# Fitting a nanobody to an Arm DNA-binding domain

The site on this Arm DNA-binding domain-containing protein from Flavobacteriales poses a mixed chemical problem: strands carrying basic side chains lie beside a helical surface of aromatic, aliphatic, polar and acidic residues. A binder has to cover the nonpolar parts while compensating any polar groups it takes out of water. Nothing here comes from measurement; every structure and every outcome is computed.

Target sequence: MNKTFNLLFFIKKNKIRTNGTAPIYLRITIDGKAADIAAKRYIGPQKWDGKAHKALGNSQEARTLNVYLKTLEQQV

Starting nanobody (VHH): EVQLVESGGGLVQPGRSLTLSCAASGFTFTNYDYGWYRQAPGKQRELVAAIYYFGTYYADSVKGRFTISRDNAKNSIYLQMNSLRPEDTALYYCAAIGPQDDVDYWGQGTQVTVSS

The predicted pose of the binder on its target:
């Protein structure tokens, strides 16, 4: 019997700070039950790719964040 | 005053090793993640290694040769560079990486030159 396991980065738009950035979370889902871990990073919602679950673009800022997120995902 | 001061660079022959050090002051050391970046002439600055609260990152070009570490008691970050190659020649920067997905503080850099 196989258990399901999924990892997904997302932003919480209902927690946007006064500087306009939203916190990033990692959602861990095991057999339909989810837990959210704060990624301890923030991004403006306009810079977030909700389909790819990462920062948009190829700026140094985007590349730095996407390396961070990928590395965090690999530690779970 | 915030400072990141790199040291340990120099001229070495291929195959040799160097250890870079970065001493941090003027801010709470444990509030940040840290990285080593490098920039060769005519190239973009690239992240070489990072040490995060949860783990480490290495660029593919340095995996197995370089090791990043930190010492919270000494407010210091290190890069052990083994099996150095001419393509590792660059200006190496220590960086404090903040929660806004950007580098908050940069060091002034230390030159590493790998040549026969």
């Amino acid at each position: 019997m196989n258990k399901t396991f999924n990892l997904l980065f997302f932003i919480k738009k209902n927690k946007i700070r006064t500087n306009g950035t939203a916190p990033i979370y990692l959602r861990i889902t095991i057999d339909g039950k989810a837990a959210d871990i704060a990624a301890k990073r923030y991004i403006g919602p306009q810079k977030w790719d909700g389909k790819a679950h990462k920062a948009l673009g190829n700026s140094q800022e985007a590349r730095t964040l996407n390396v961070y997120l990928k590395t965090l995902e690999q530690q779970v | 005053e915030v400072q990141l001061v790199e040291s340990g660079g120099g001229l070495v022959q291929p195959g040799r090793s160097l250890t870079l050090s970065c001493a941090a002051s003027g801010f709470t050391f444990t509030n940040y993640d840290y990285g080593w970046y490098r920039q060769a002439p005519g190239k973009q600055r690239e992240l070489v290694a990072a040490i995060y609260y949860f783990g480490t990152y290495y660029a593919d070009s340095v995996k197995g040769r370089f090791t990043i570490s930190r010492d919270n008691a000494k407010n210091s970050i290190y890069l052990q560079m083994n099996s150095l190659r001419p393509e590792d020649t660059a200006l190496y920067y220590c960086a404090a990486i903040g929660p806004q997905d950007d580098v908050d503080y940069w060091g002034q850099g230390t030159q590493v030159t790998v040549s026969s």

Numbering is sequential along each chain, with no antibody scheme. Each candidate is one edit to the best design so far, which I call the reference, and is compared with that design.

## CDR2 on the helical surface

With F54T in CDR2, predicted binding weakens sharply. The binder's F54 lies against target Y68, T71, L72 and Q75, whereas the threonine variant has no reliably modelled complex. A short, partly polar side chain probably cannot cover the same stretch of helix.

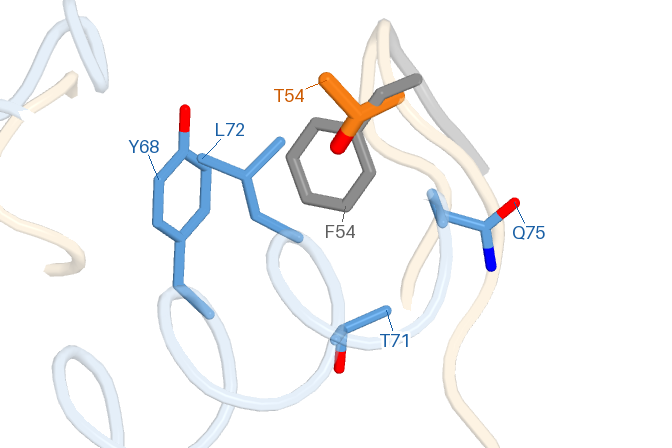
F54T laid onto the reference pose, with the old side chain gray, the new one orange and target Y68, T71, L72 and Q75 blue. In every panel, a dashed line is a polar contact in that particular model; the text follows the consensus of the predictions, so the two can differ.

Engineered into the reference, F54W is predicted to loosen binding greatly. Tryptophan keeps an aromatic face to offer target Y68 and its neighbours, yet no dependable pose emerges. Aromaticity alone seems insufficient, and the larger indole may not fit where the phenyl ring does.

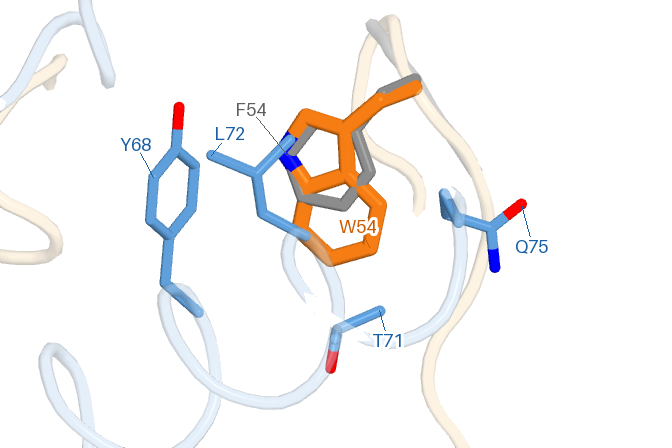
F54W overlaid on the reference pose beside target Y68, T71, L72 and Q75.

## CDR3 along the strand

The P99V variant, edited in CDR3, is predicted to engage the target more strongly. Proline already makes a main-chain hydrogen bond with the backbone of target Y42. Valine keeps that bond and also packs against Y42, so the added nonpolar contact is a likely source of the gain. P99V is carried forward.

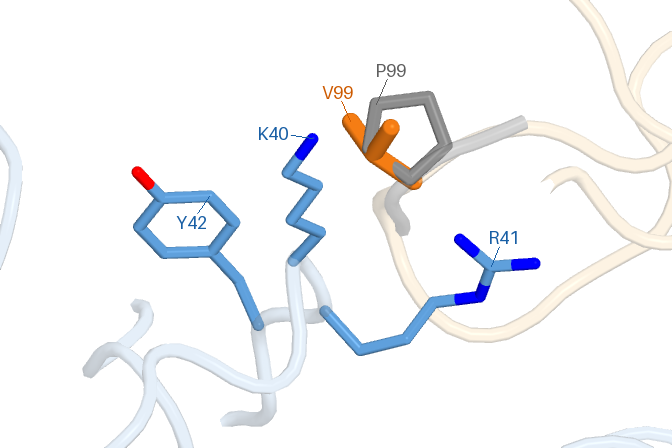
P99V with target K40, R41 and Y42.

## The CDR2 tyrosines and the CDR1 salt bridge

If Y57P is applied to CDR2, binding is expected to drop steeply. Y57 rests on target V67, and with proline the binder can no longer be placed with confidence. Proline both removes the ring and restricts the backbone, and either could be responsible.

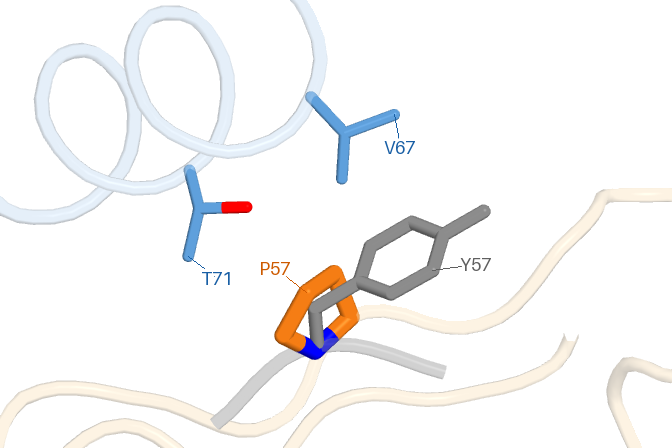
Y57P with target V67 and T71.

For Y53P, also in CDR2, the computed consequence is a loss of binding. Y53 lies against target K40, a sensible pairing because lysine offers a ring both a hydrocarbon stem and a positive charge. Proline keeps no consistent contact with the target, probably because it lacks that broad face.

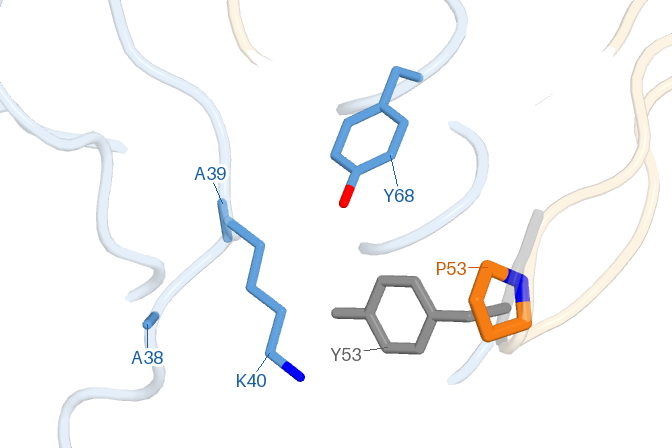
Y53P near target A38, A39, K40 and Y68.

Introducing Y52H into CDR2 greatly decreases predicted affinity. Y52 sits against target Y68 and T71, while the histidine variant yields no trustworthy arrangement of the two proteins. The smaller, more polar imidazole is presumably a poor substitute for a six-membered carbon ring here.

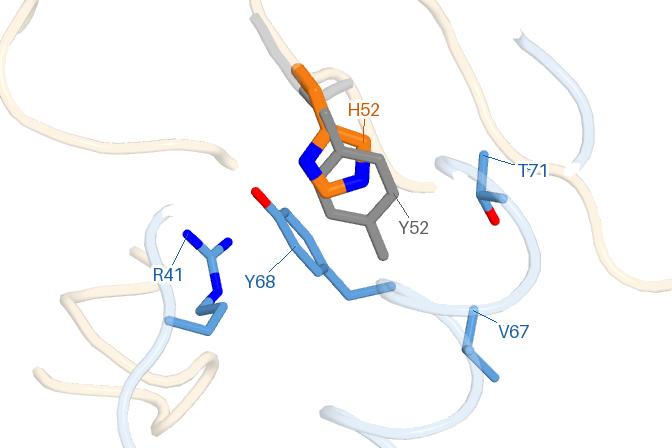
Y52H laid onto the reference pose among target R41, V67, Y68 and T71.

With Y57H, modelled binding falls a long way. Where tyrosine covers target V67, histidine leaves the whole pose uncertain. Since histidine does not constrain the backbone as proline does, the two results together suggest that the tyrosine side chain itself matters.

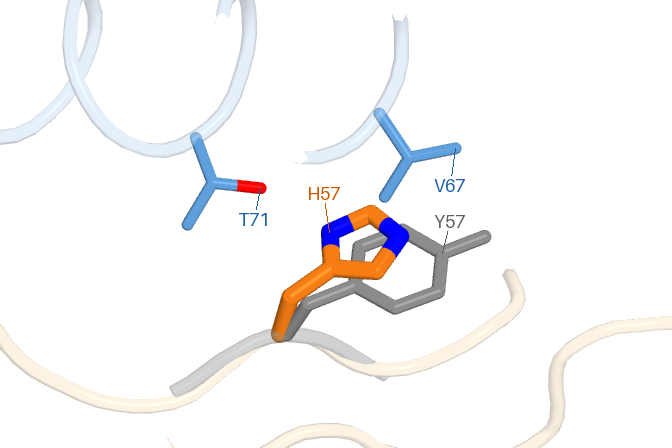
Y57H overlaid on the reference pose with target V67 and T71.

Built into the reference, the CDR1 edit D33E severely loosens predicted binding. D33 forms a salt bridge with target R41, and although glutamate carries the same charge, no convincing complex results. I would infer that the bridge depends on geometry, with little room for an extra methylene.

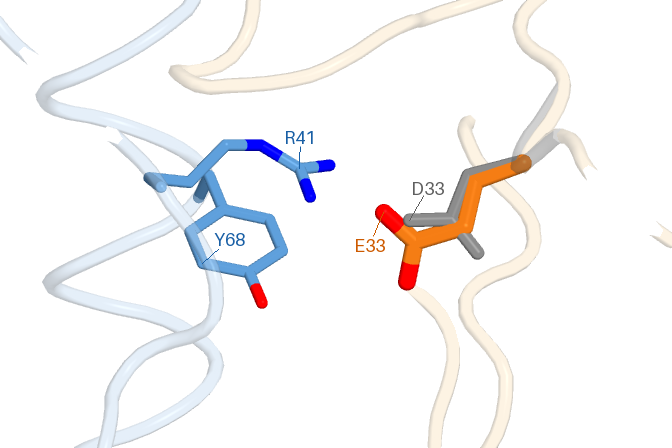
D33E laid onto the reference pose beside target R41 and Y68.

## CDR3 between strand and helix

Predicted engagement of the target strengthens with D101S in CDR3. In the current reference, aspartate only grazes target Y42, I43, E61 and L65. Serine hydrogen-bonds to target R41 and settles against T64 and L65. A small, neutral hydroxyl probably tucks in more easily than a carboxylate, which is costly to strip of water and sits near the acidic E61. D101S joins P99V in the reference.

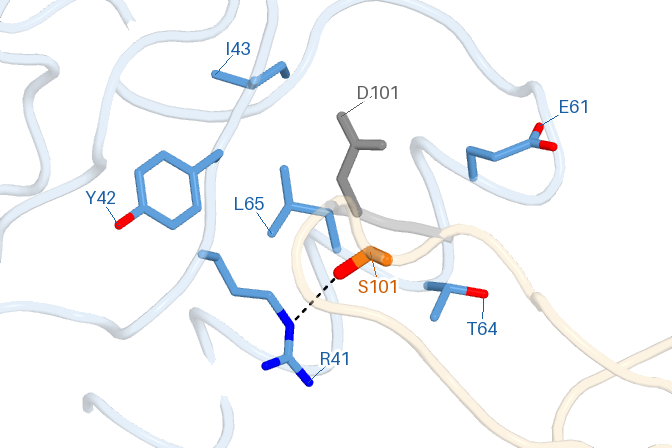
D101S among target R41, Y42, I43, E61, T64 and L65.

## CDR2 positions 53 and 54

If F54R is applied, binding is predicted to go down sharply. The phenyl ring's contacts with target Y68, T71, L72 and Q75 give way to a poorly defined complex. Arginine has the reach, but it brings a flexible, charged side chain to an uncharged patch, which may explain the loss.

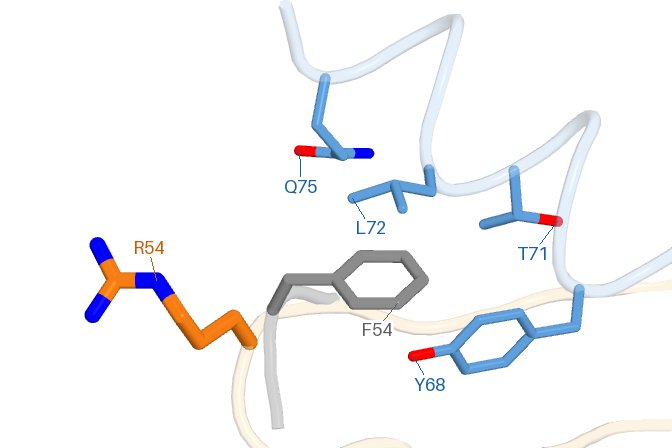
F54R overlaid on the reference pose with target Y68, T71, L72 and Q75.

The predicted effect of Y53R on complex formation is a loss. Tyrosine's packing against target K40 disappears, and arginine finds no lasting partner. Repulsion from the lysine could contribute, although neutral proline also loses ground, so the missing ring is the simpler explanation.

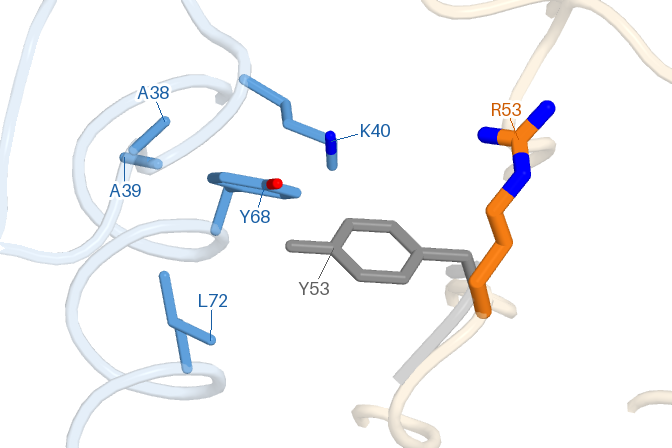
Y53R near target A38, A39, K40, Y68 and L72.

Introducing F54L lowers computed affinity by a wide margin. Leucine is hydrophobic like the phenylalanine that spans target Y68 to Q75, but this candidate has no well-determined pose. The patch appears to select for shape as well as nonpolar character.

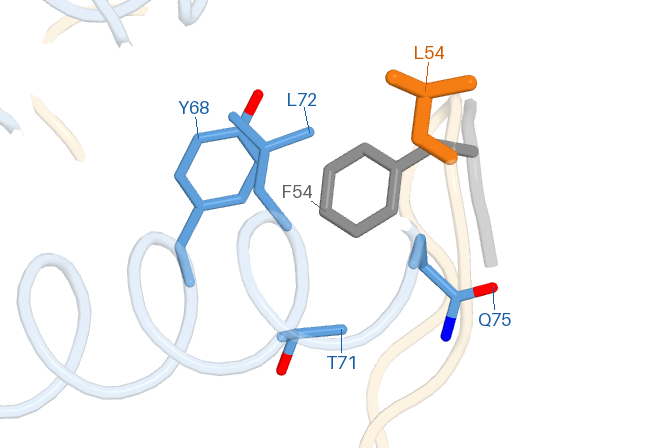
F54L with target Y68, T71, L72 and Q75.

## The small residues of CDR3

With S101R, predicted binding weakens drastically. Serine bonds to target R41 and fits against T64 and L65, whereas arginine leaves the binder without a credible placement. A long cation is probably too bulky for this spot, and it would also bring like charge close to R41.

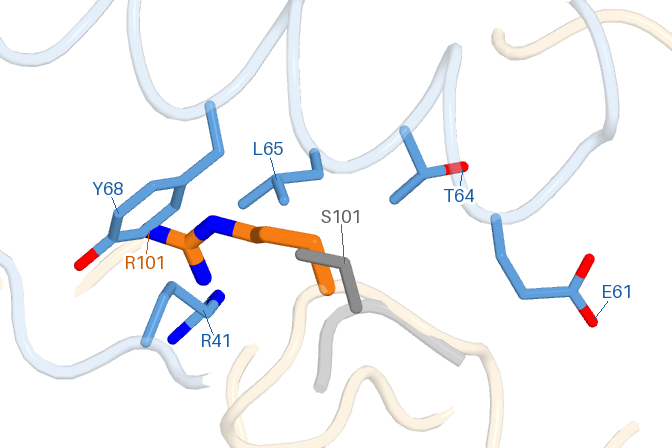
S101R laid onto the reference pose among target R41, E61, T64, L65 and Y68.

Engineered into the reference, G98A leaves predicted binding about the same. Glycine and alanine both just brush target R41, but the loop's other contacts shift. The binder's V99 gives up its backbone bond and packing with target Y42, and S101 loses target L65. In return, V99 meets target K40 and the binder's Q100 gains a backbone hydrogen bond to target R17. These changes seem to cancel, and the reference keeps glycine.

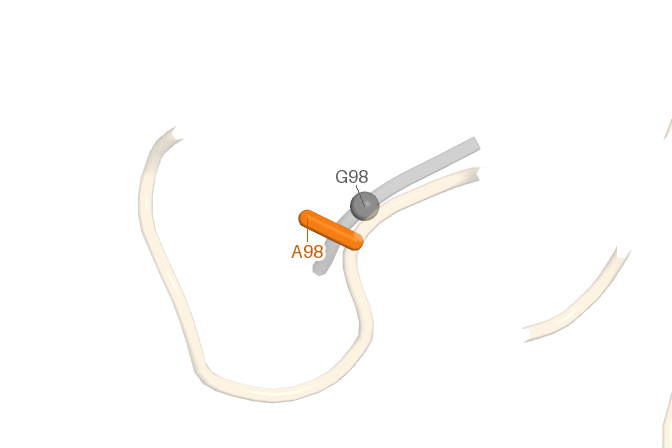
G98A, with no target residue close enough to be drawn.

## CDR2 positions 52 and 53

The Y52F variant is predicted to engage the target more tightly. Phenylalanine lies against target Y68 and T71 just as tyrosine does, so the contacts do not explain the gain. One possibility is that the hydroxyl loses water without finding a good partner, which would also fit the poor showing of polar histidine. Y52F is carried forward with P99V and D101S.

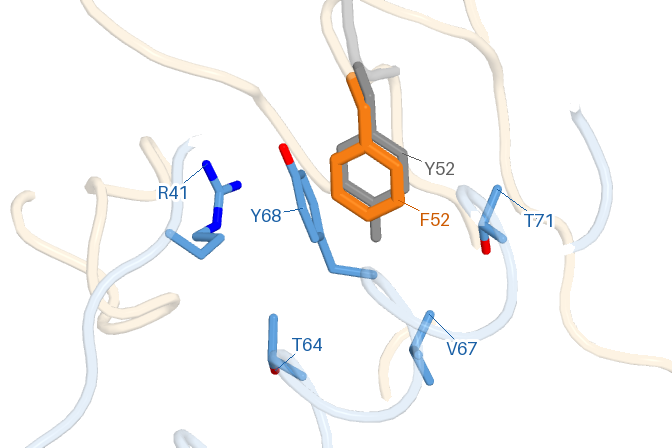
Y52F among target R41, T64, V67, Y68 and T71.

If Y53I is applied, binding is expected to go down. Isoleucine does not maintain tyrosine's contact with target K40, and elsewhere the binder's D102 comes up against the like-charged target E61. Proline, arginine and isoleucine all lose K40, which points to a need for the flat tyrosine side chain.

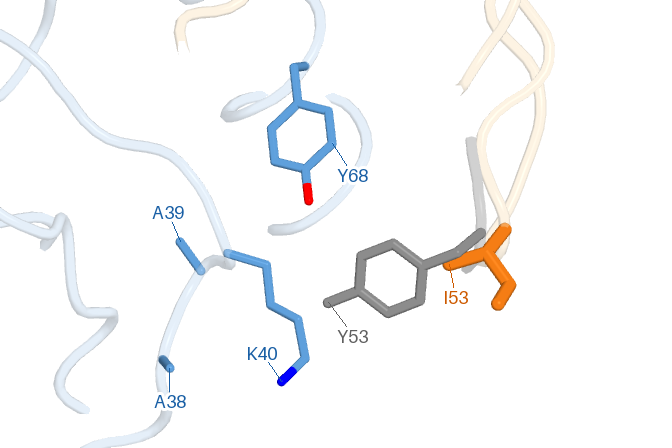
Y53I near target A38, A39, K40 and Y68.

## CDR3 position 101

For S101T, the modelled consequence is weaker binding. Threonine retains a hydroxyl, yet it loses the hydrogen bond to target R41 and the packing with T64 and L65, and only skims Y42 and E61. The binder's V99 and Q100 also stop packing against target Y42, while D102 meets target E61. Even one added methyl seems enough to unseat the loop.

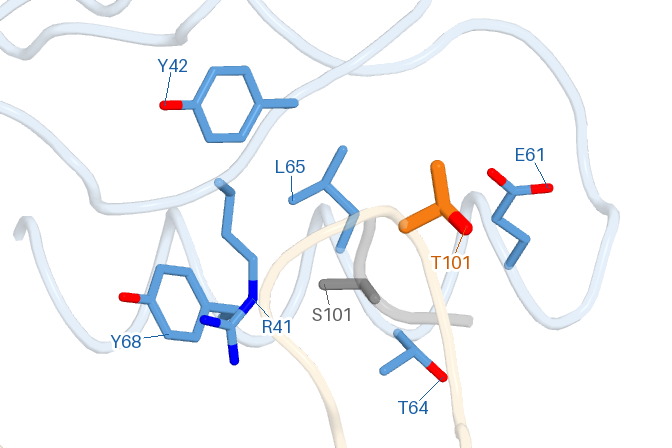
S101T among target R41, Y42, E61, T64, L65 and Y68.

Introducing S101K cuts predicted affinity heavily. Lysine holds none of serine's contacts and makes no stable ones of its own. The binder also loses I97's contact with target T64, along with V99's backbone bond and Q100's packing with target Y42. As with arginine, size and positive charge are both plausible causes.

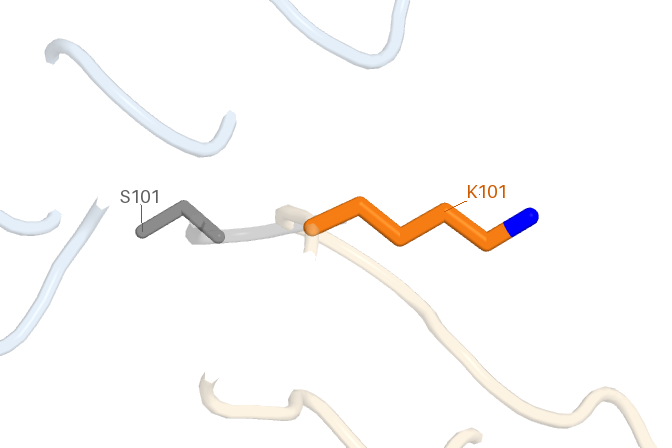
S101K with the old binder laid onto the new pose and no target residue close enough to be drawn.

## Position 54 beside F52

With F54L, now made in the reference containing Y52F, predicted binding weakens. Leucine keeps target Y68, T71 and L72 but misses Q75. The binder's Y53 picks up target Y68, while framework L47 loses target V67. The penalty is milder than for the same edit alongside Y52, suggesting that F52 helps the interface tolerate it, but F54 stays.

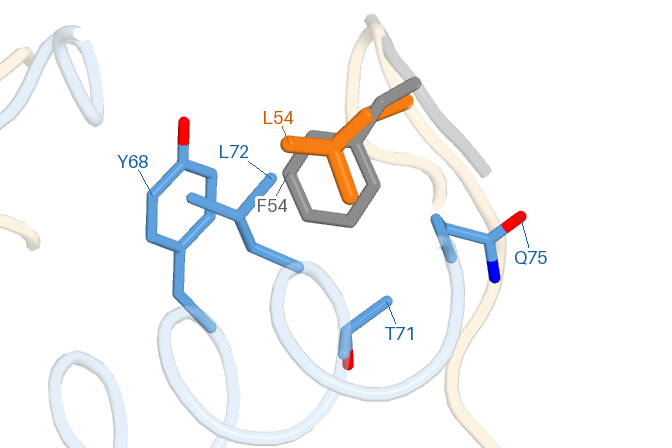
F54L in the F52 background, with target Y68, T71, L72 and Q75.

## The whole interface

The best design combines Y52F, P99V and D101S. It is predicted to bind far better than the starting nanobody, and its interface is modelled with confidence.

Its sequence: EVQLVESGGGLVQPGRSLTLSCAASGFTFTNYDYGWYRQAPGKQRELVAAIFYFGTYYADSVKGRFTISRDNAKNSIYLQMNSLRPEDTALYYCAAIGVQSDVDYWGQGTQVTVSS

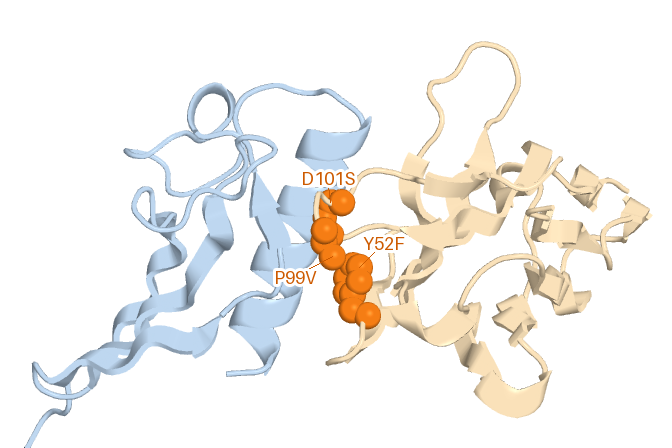
The whole complex, with the target pale blue, the binder pale orange and the side chains changed by Y52F, P99V and D101S as orange spheres.

The predictions favor an aromatic CDR2: F52 against target Y68 and T71, F54 extending across those residues to L72 and Q75, Y53 on target K40, and Y57 on target V67. Phenylalanine is the best of the residues tried at both 52 and 54, and no replacement tried matches tyrosine at 53 or 57.

Around target R41 they favor short polar side chains, with D33 supplying the salt bridge and S101 a hydrogen bond. Nearby, a compact hydrophobic valine at 99 packs against target Y42 while keeping the backbone bond. The binder's framework residues Y37, R45, L47 and W106 also meet the helical surface, and I97 and Q100 touch target T64 and Y42 respectively, but no candidate tests their preferences.

The predictions argue against proline at 53 or 57, histidine at 52 or 57, positive charge at 53, 54 or 101, and side chains larger than serine at 101. They also call for care with conservative edits: D33E, F54W and S101T each keep the chemical class while adding bulk, and each lowers predicted binding.